Student: The target is an RRM domain-containing protein from Coemansia, possibly a single domain of it, with this sequence: MNAVRTQALRSAHHSKTITVKHNIDGVTNMSESLALLGHLKKFGTLVSFRFMRDPLTQERTGLAFASYMHFDDVNKAVSSRRQIVSGLQAPFNSIEVANFIESPNSNA

The starting minibinder is: MLIIRFVRNPKEGEIELRISEGKKEFTLKSLEYYKDGKRRYYVSLIPKDKDDEVPISDEIIEIITKAAKILEKRLQ

The predicted pose of the binder on its target:
């Protein structure tokens, strides 16, 4: 009973996470990384922010993950799918945000 | 009280900035990668405890921004 309840709470925590697709040429240093972070901070209270690297090549994949404290923050962030990040250089300043979705094939 | 520590990770190309406030700790992870033969860095913020829901405050962001400017100079 408690293990199932704990796992359900963990799954609800993952629902507070968004994926952030971005152009890797637009986020190439710490200052540009912080510009993206600051943009995402405008939607709510962030808990974590990390970039994905390919585990085999160690190269960036153009995906990042951000987790918010509240579901309302997530809803605000994903309400506009395509967003322009101030502080990044055009034409590499566009991002796409979506709810985090685990790939079914990664569990096979 | 905020405590800020610079820690060089012995893994190649990783520099960590650990920021503590009470029992909460964050790690700024400067990870390098190569693009067009050039070394580049990016920033991730990872809570010390993965299950902690510790907000990233504006004060923490301001501190990290100042630290990032210093780190970028040293990594040039």
């Amino acid at each position: 009973m408690n293990a199932v309840r704990t796992q359900a709470l963990r799954s609800a925590h993952h629902s507070k996470t968004i994926t952030v697709k971005h152009n890797i040429d637009g986020v190439t240093n710490m200052s540009e990384s912080l510009a993206l972070l600051g943009h995402l901070k405008k939607f709510g209270t962030l808990v974590s922010f990390r970039f994905m690297r390919d585990p085999l090549t160690q190269e960036r994949t153009g995906l990042a993950f951000a987790s918010y404290m509240h579901f309302d923050d997530v809803n605000k962030a994903v309400s506009s799918r395509r967003q322009i990040v101030s502080g990044l250089q055009a034409p590499f300043n566009s991002i796409e945000v979506a709810n985090f979705i685990e790939s079914p094939n990664s569990n096979a | 009280m905020l405590i800020i520590r610079f820690v060089r990770n012995p893994k190649e190309g990783e520099i960590e900035l650990r920021i503590s406030e009470g029992k909460k700790e964050f790690t700024l992870k400067s990870l390098e990668y190569y693009k067009d033969g050039k070394r580049r860095y990016y920033v991730s913020l990872i809570p010390k405890d993965k299950d902690d829901e510790v907000p990233i405050s504006d004060e923490i962001i301001e501190i990290i921004t100042k630290a990032a400017k210093i780190l970028e100079k040293r990594l040039q």

Tutor: Every structure and outcome here comes from computer prediction, not from measurement.

Student: What is your best estimate of whether p.Tyr42Asp strengthens, weakens or preserves binding to the target?

Tutor: Strengthens, by this estimate. The starting design has no reliable docked position. With Asp42 in its fourth strand, the binder settles in, and the new side chain lies against target Phe51 and forms salt bridges with target Arg53 and Arg60. A carboxylate probably suits this positive patch better than a neutral ring. This design becomes the reference.

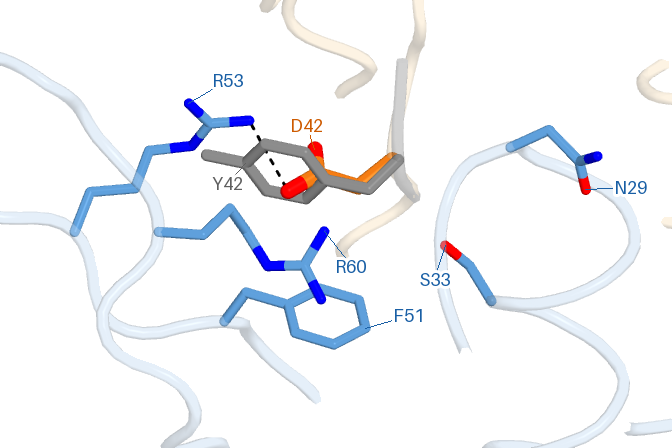
The p.Tyr42Asp site, with the old side chain gray, the new one orange, and target residues including Phe51, Arg53 and Arg60 blue. These views use one predicted model apiece and draw its polar contacts as dashes; the description keeps to bonds found in a majority of the models.

Student: Does p.Lys69Met + p.Leu71Gln favour or disfavour binding?

Tutor: It strongly disfavours predicted binding. In the reference helix, Lys69 grazes target Ser31 and Leu71 rests on target Met30; the mutant cannot be placed with confidence. Putting polar glutamine beside methionine may be costly, but the two mutations cannot be judged separately. The reference stays.

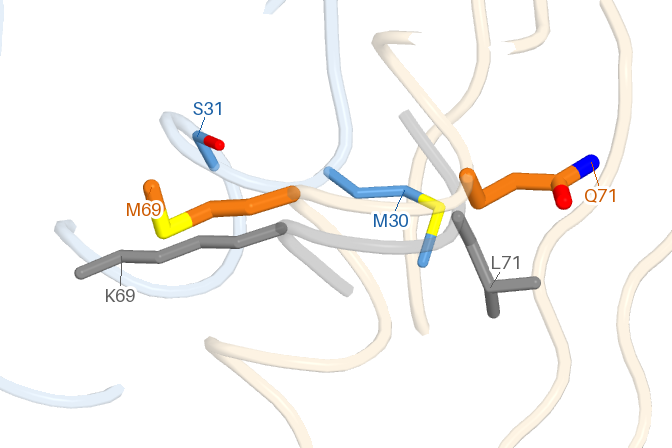
The p.Lys69Met + p.Leu71Gln sites with target Met30 and Ser31.

Student: What would you expect from p.Phe26Trp + p.Tyr33His, both in the third strand?

Tutor: Expect roughly unchanged binding. Phe26 only skims target Val47, and Trp26 finds no consistent partner. Tyr33 hydrogen-bonds to target Arg60 and the backbone of target Val27 and Thr28; His33 keeps the Thr28 bond and leans on Thr28 and Arg60.

Elsewhere, binder Lys35 reaches target Thr28, binder Thr65 replaces Val43 against target Leu34, and Asp42 loses its salt bridge to target Arg60. Gains and losses seem to cancel, and neither mutation is kept.

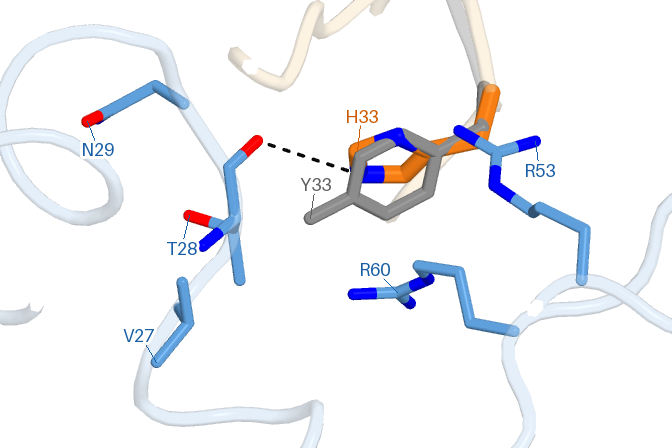
The p.Tyr33His site with target Val27, Thr28 and Arg60.

Student: Tell me what p.Val43Pro does to affinity.

Tutor: It lowers predicted affinity, so we keep valine. In the fourth strand, Val43 nestles among target Met30, Ser33 and Leu34, and its backbone hydrogen-bonds to Ser33. With proline the docking becomes uncertain. Proline lacks an amide hydrogen and restricts the backbone, so it may distort this closely fitted stretch.

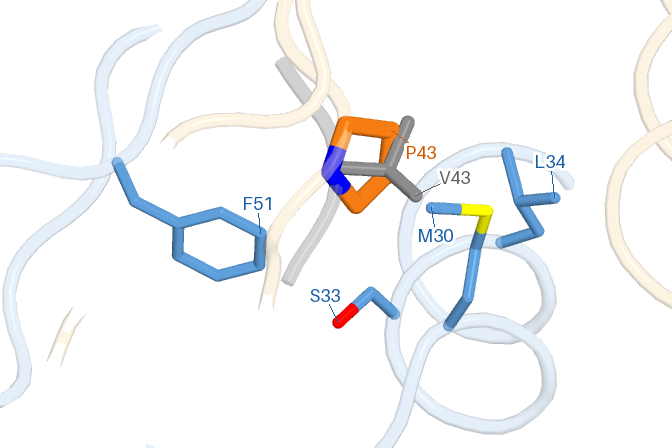
The p.Val43Pro site with target Met30, Ser33 and Leu34.

Student: Is binding diminished in the p.Ala68Leu variant?

Tutor: Yes, diminished in the prediction. Ala68, in the helix, sits against target Met30, whereas the leucine design has no dependable placement. Leucine is chemically compatible with methionine, so the likelier problem is lack of room. Alanine stays.

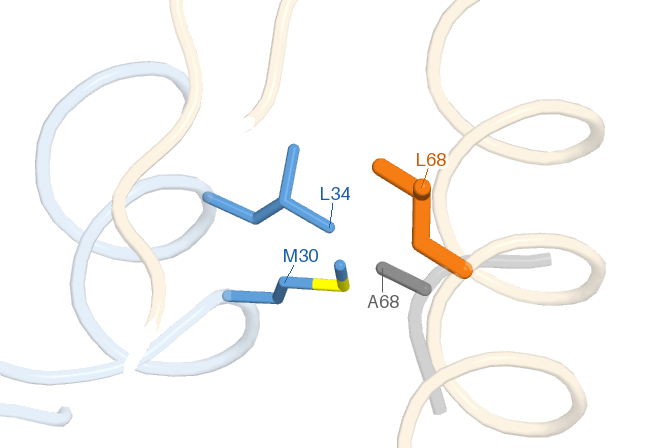
The p.Ala68Leu site with target Met30 and Leu34.

Student: Would p.Tyr41Thr make the binder better?

Tutor: Probably not; it looks unchanged. Tyr41, in the fourth strand, touches target Met30 and pairs with it backbone to backbone. Thr41 makes its backbone bonds with target Thr28 and Asn29 instead, while binder Arg40 gains a salt bridge to target Asp25. These may offset the lost Met30 contact, but the reference keeps tyrosine.

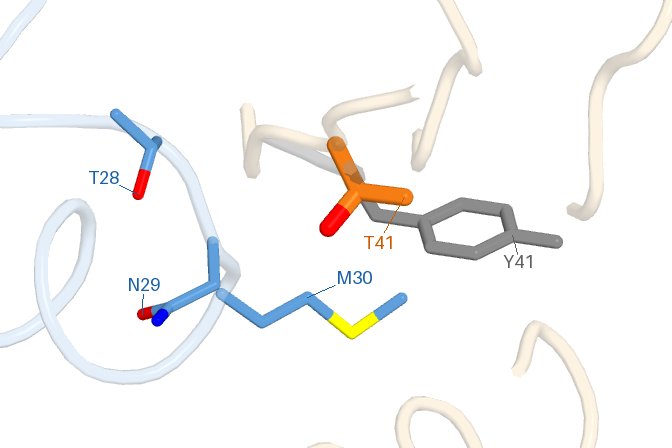
The p.Tyr41Thr site with target Thr28, Asn29 and Met30.

Student: How do you estimate p.Glu72Tyr affects binding?

Tutor: It weakens binding greatly, by this estimate, and is dropped. From the binder's helix, Glu72 lies against target Asn29 and Met30, hydrogen-bonding to Ser31 and to the backbone of Met30 and Ser31. The tyrosine design has no convincing bound arrangement. A carboxylate is well suited to the exposed amides at the start of a target helix, and a bulky phenol probably cannot imitate it.

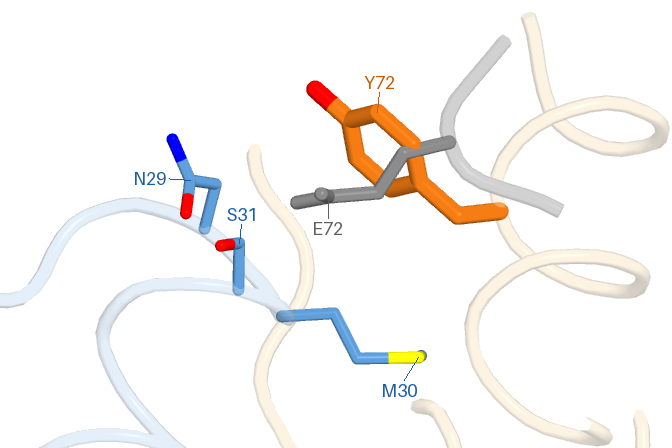
The p.Glu72Tyr site with target Asn29, Met30 and Ser31.

Student: Comment on whether p.Glu72Ile, at the same position, favours binding.

Tutor: It is predicted to disfavour binding heavily, again leaving the docking unresolved. Isoleucine is hydrophobic like target Met30, but its side chain cannot hydrogen-bond. Together with the tyrosine result, this suggests that the polar bonds of Glu72 matter more than surface coverage. Glutamate remains.

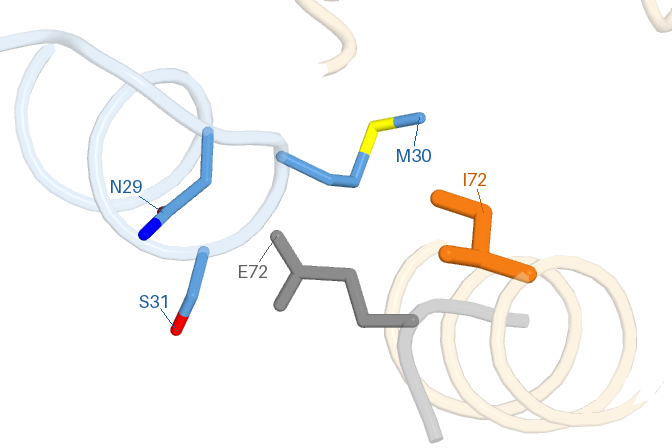
The p.Glu72Ile site with target Asn29, Met30 and Ser31.

Student: What should I expect if p.Asp42Ala is applied?

Tutor: Expect weaker binding, likely. Alanine cannot form the salt bridges that Asp42 makes with target Arg53 and Arg60, and no trustworthy complex emerges. Since both large tyrosine and small alanine fare worse, aspartate's advantage probably comes from its charge rather than from simply removing bulk. Asp42 is retained.

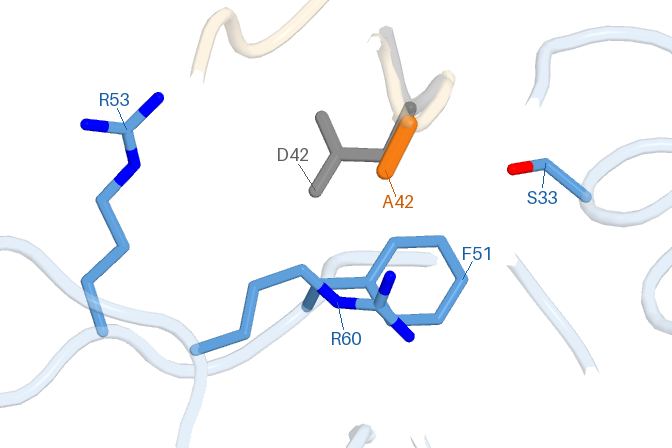
The p.Asp42Ala site with target Phe51, Arg53 and Arg60.

Student: What does p.Leu75Pro do to affinity?

Tutor: It lowers computed affinity and is set aside. Leu75, near the end of the binder's helix, only brushes target Met30, yet with proline the binder's position is in doubt. So faint a contact hardly explains that; proline may instead disturb the helical turn carrying Glu72.

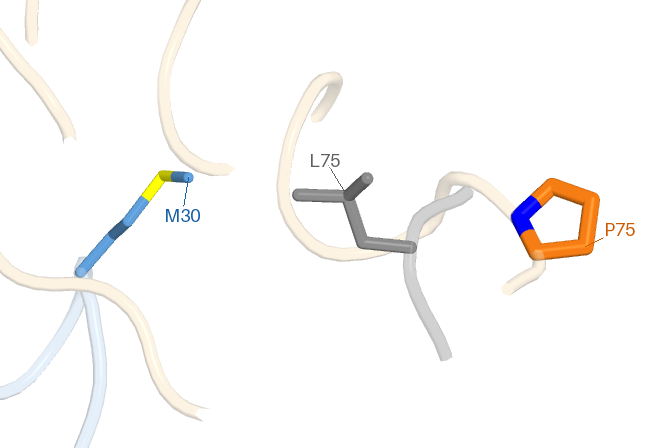
The p.Leu75Pro variant laid onto the earlier design's pose, with target Met30.

Student: Does p.Ser30Val diminish binding?

Tutor: Yes, predicted binding is diminished. Binder Ser30, in the third strand, is just within reach of target Met30, and the valine design does not dock reliably. Valine usually suits both strands and hydrophobic neighbours, so the contacts leave this result unexplained. We stay with serine.

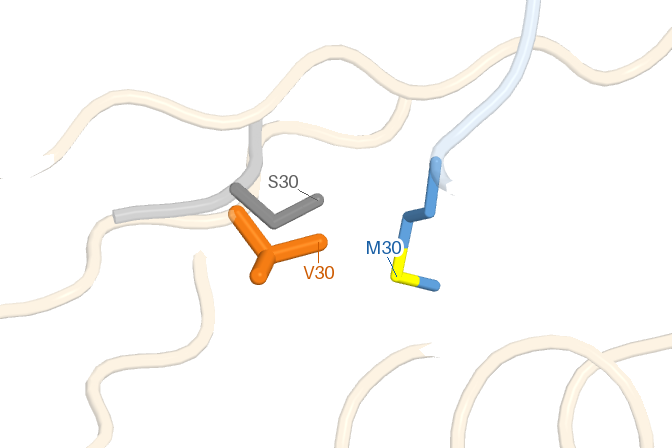
The binder's p.Ser30Val site with target Met30.

Student: Would p.Pro55Phe improve the binder?

Tutor: Probably, yes, and by a wide margin. Pro55, in a loop, rests on target Met69, but Phe55 has no persistent target contact. The gains lie elsewhere: binder Leu45 now sits against target Leu46, Val47 and Ser48. Meanwhile, binder Ser44 and Ile56 lose hydrogen bonds to the backbone of target Phe51 and Leu46, respectively, and binder Glu53 loses its salt bridge to target Lys16.

The benefit appears indirect, perhaps from a reshaped loop letting the fourth strand seat better. This design is the new reference.

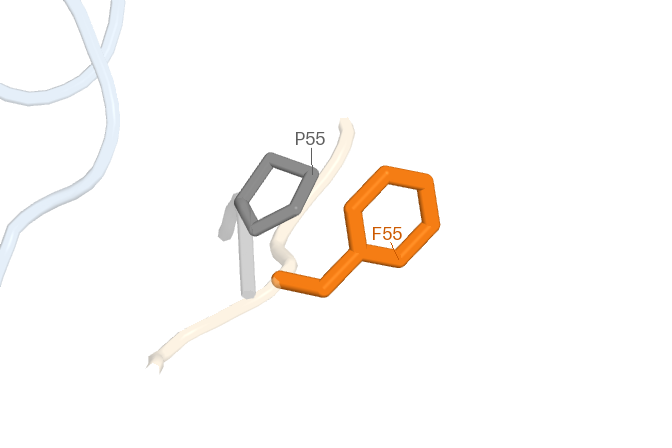
The p.Pro55Phe site, with the old binder laid onto the new pose and no target residue near enough to draw.

Student: By your estimate, does p.Val43Phe strengthen, weaken or preserve binding?

Tutor: It weakens binding sharply, by this estimate. Phe43 still touches target Met30 and Ser33 and reaches Leu37, Phe49 and Phe51, but it gives up valine's contact with Leu34 and backbone bond to Ser33.

The whole binder shifts. Its Phe55 meets target Thr45 and its Ile56 pairs with target Leu46, while Leu45 loses its newly gained contacts. The ring seems to pry the binder out of position despite having more neighbours. The reference stands.

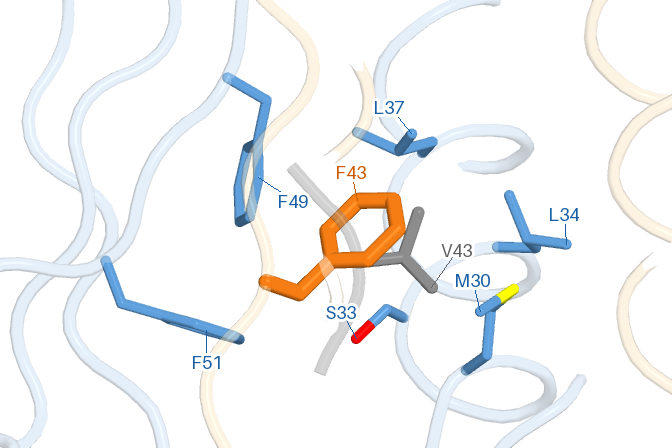
The p.Val43Phe site with target Met30, Ser33, Leu34, Leu37, Phe49 and Phe51.

Student: Is p.Leu31Phe + p.Lys35Arg favourable or unfavourable for binding?

Tutor: It favours binding in the prediction, and the pair is carried into the reference. Both lie in the third strand. Leu31 presses on target Arg53, which Phe31 only grazes. Lys35 scarcely reaches target Ile24 and Asp25, whereas Arg35 lies along Ile24 and forms a salt bridge with Asp25. Arginine's long chain and broad charged tip suit that mixed patch, but neither mutation appears alone, so the credit stays with the pair.

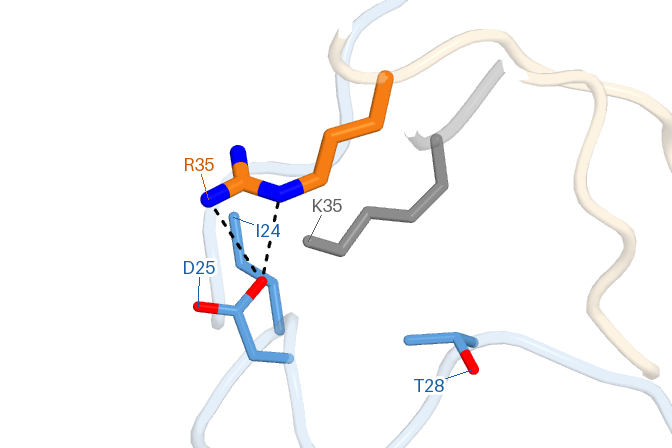
The p.Lys35Arg site with target Ile24, Asp25 and Thr28.

Student: What would you expect from p.Val43Phe on this reference?

Tutor: Expect much weaker binding, likely. Val43 still fits against target Met30, Ser33 and Leu34, with its backbone bond to Ser33, and this time phenylalanine leaves no credible docking. The same result in two backgrounds suggests a site too tight for the ring. Valine stays.

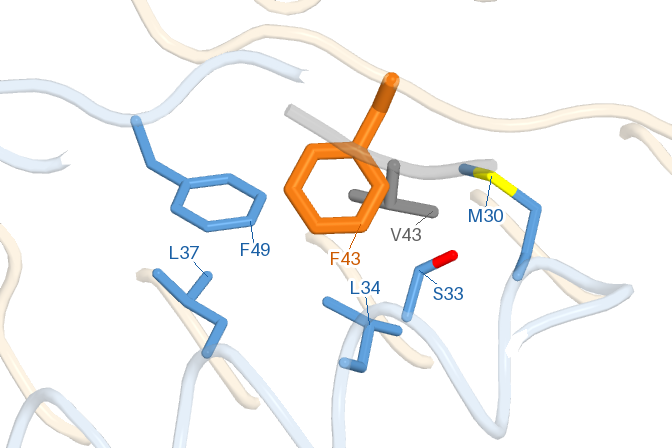
The p.Val43Phe site with target Met30, Ser33, Leu34, Leu37 and Phe49.

Student: Tell me how p.Thr65Leu affects affinity.

Tutor: It lowers modelled affinity substantially. Thr65, in the helix, sits against target Ser31; Leu65 contacts target Leu34 instead. Pairing leucines sounds attractive, but a small polar side chain may fit better beside the serine. The contacts alone do not account for so large a drop. Threonine is kept.

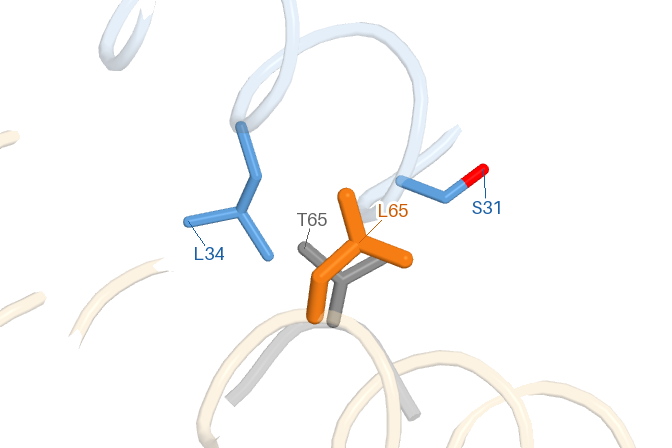
The p.Thr65Leu site with target Ser31 and Leu34.

Student: Is binding reduced in the p.Tyr33Thr variant?

Tutor: Yes, markedly reduced in the prediction. Tyr33 lies against target Arg60 and hydrogen-bonds both to it and to the backbone of target Val27. Thr33 merely skims target Arg53 and Gln58. It has a hydroxyl, but probably lacks the reach. Histidine, tolerated earlier alongside p.Phe26Trp, could still span from that target loop to Arg60, which suggests a polar ring is useful here. Tyr33 remains.

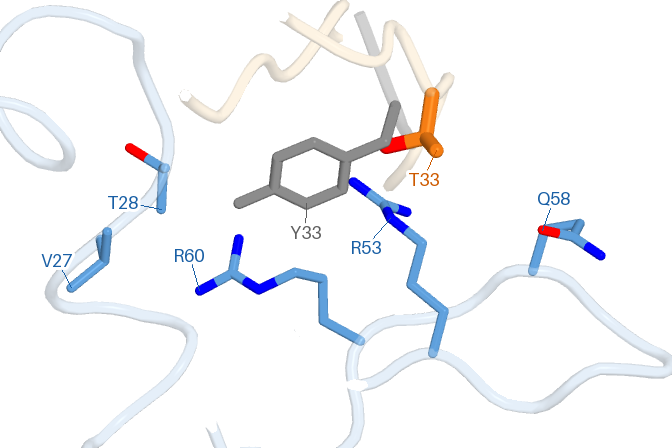
The p.Tyr33Thr site with target Val27, Arg53, Gln58 and Arg60.

Student: Would p.Val54Ile make a better binder?

Tutor: Probably not; it looks much the same. In its loop, Val54 lightly touches target Leu46, and Ile54 just as lightly touches target Val47. An extra carbon at the fringe of the interface seems to matter little, so the reference is unchanged.

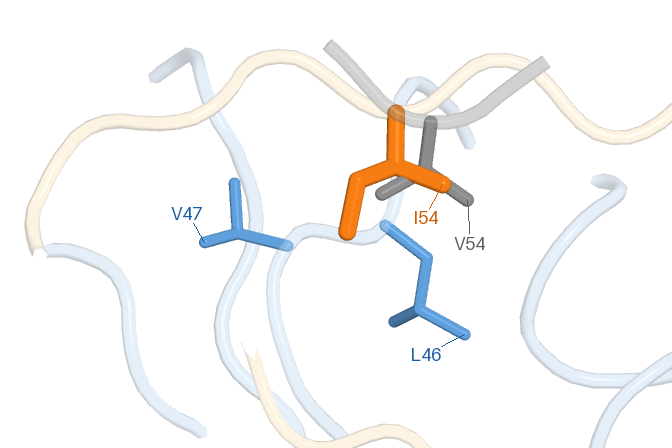
The p.Val54Ile site, with the old binder laid onto the new pose, beside target Leu46 and Val47.

Student: Which design is best overall?

Tutor: The one carrying p.Leu31Phe + p.Lys35Arg + p.Tyr42Asp + p.Pro55Phe. It is predicted to bind far better than the starting design, with a confidently modelled interface. Its sequence is: MLIIRFVRNPKEGEIELRISEGKKEFTLKSFEYYRDGKRRYDVSLIPKDKDDEVFISDEIIEIITKAAKILEKRLQ

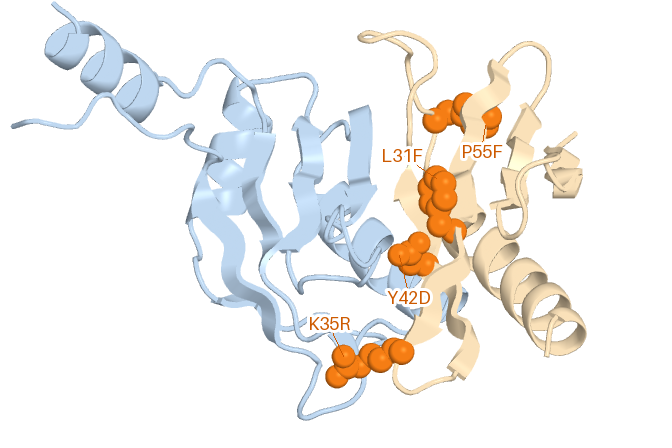
The final complex, with the target pale blue, the binder pale orange, and side chains that differ from the start as orange spheres.

Student: So what does this target want from a binder?

Tutor: The predictions favour a closely fitted hydrophobic centre with polar anchors around it. Target Met30 is surrounded by binder residues including Val43, Ala68 and Leu71, and the binder's Ile61 and Ile64 meet target Leu37 and Leu34. Positions 43 and 68 appear to need compact nonpolar side chains. Binder Leu45 covers target Leu46 through Phe49 and pairs with the Phe49 backbone, an arrangement seemingly helped by Phe55 in the nearby loop.

For the binder's anchors, they favour aspartate at 42 facing target Arg53 and Arg60, glutamate at 72 by the target Met30 backbone, and a polar ring at 33 reaching target Arg60. Arginine at 35 complements target Ile24 and Asp25, though its benefit is seen only together with Phe31.

They argue against stripping the charge from binder positions 42 or 72, shortening 33 to threonine, putting proline at 43 or 75, and adding hydrophobic bulk at 30, 43, 65 or 68. On this target, touching more residues does not by itself improve predicted binding.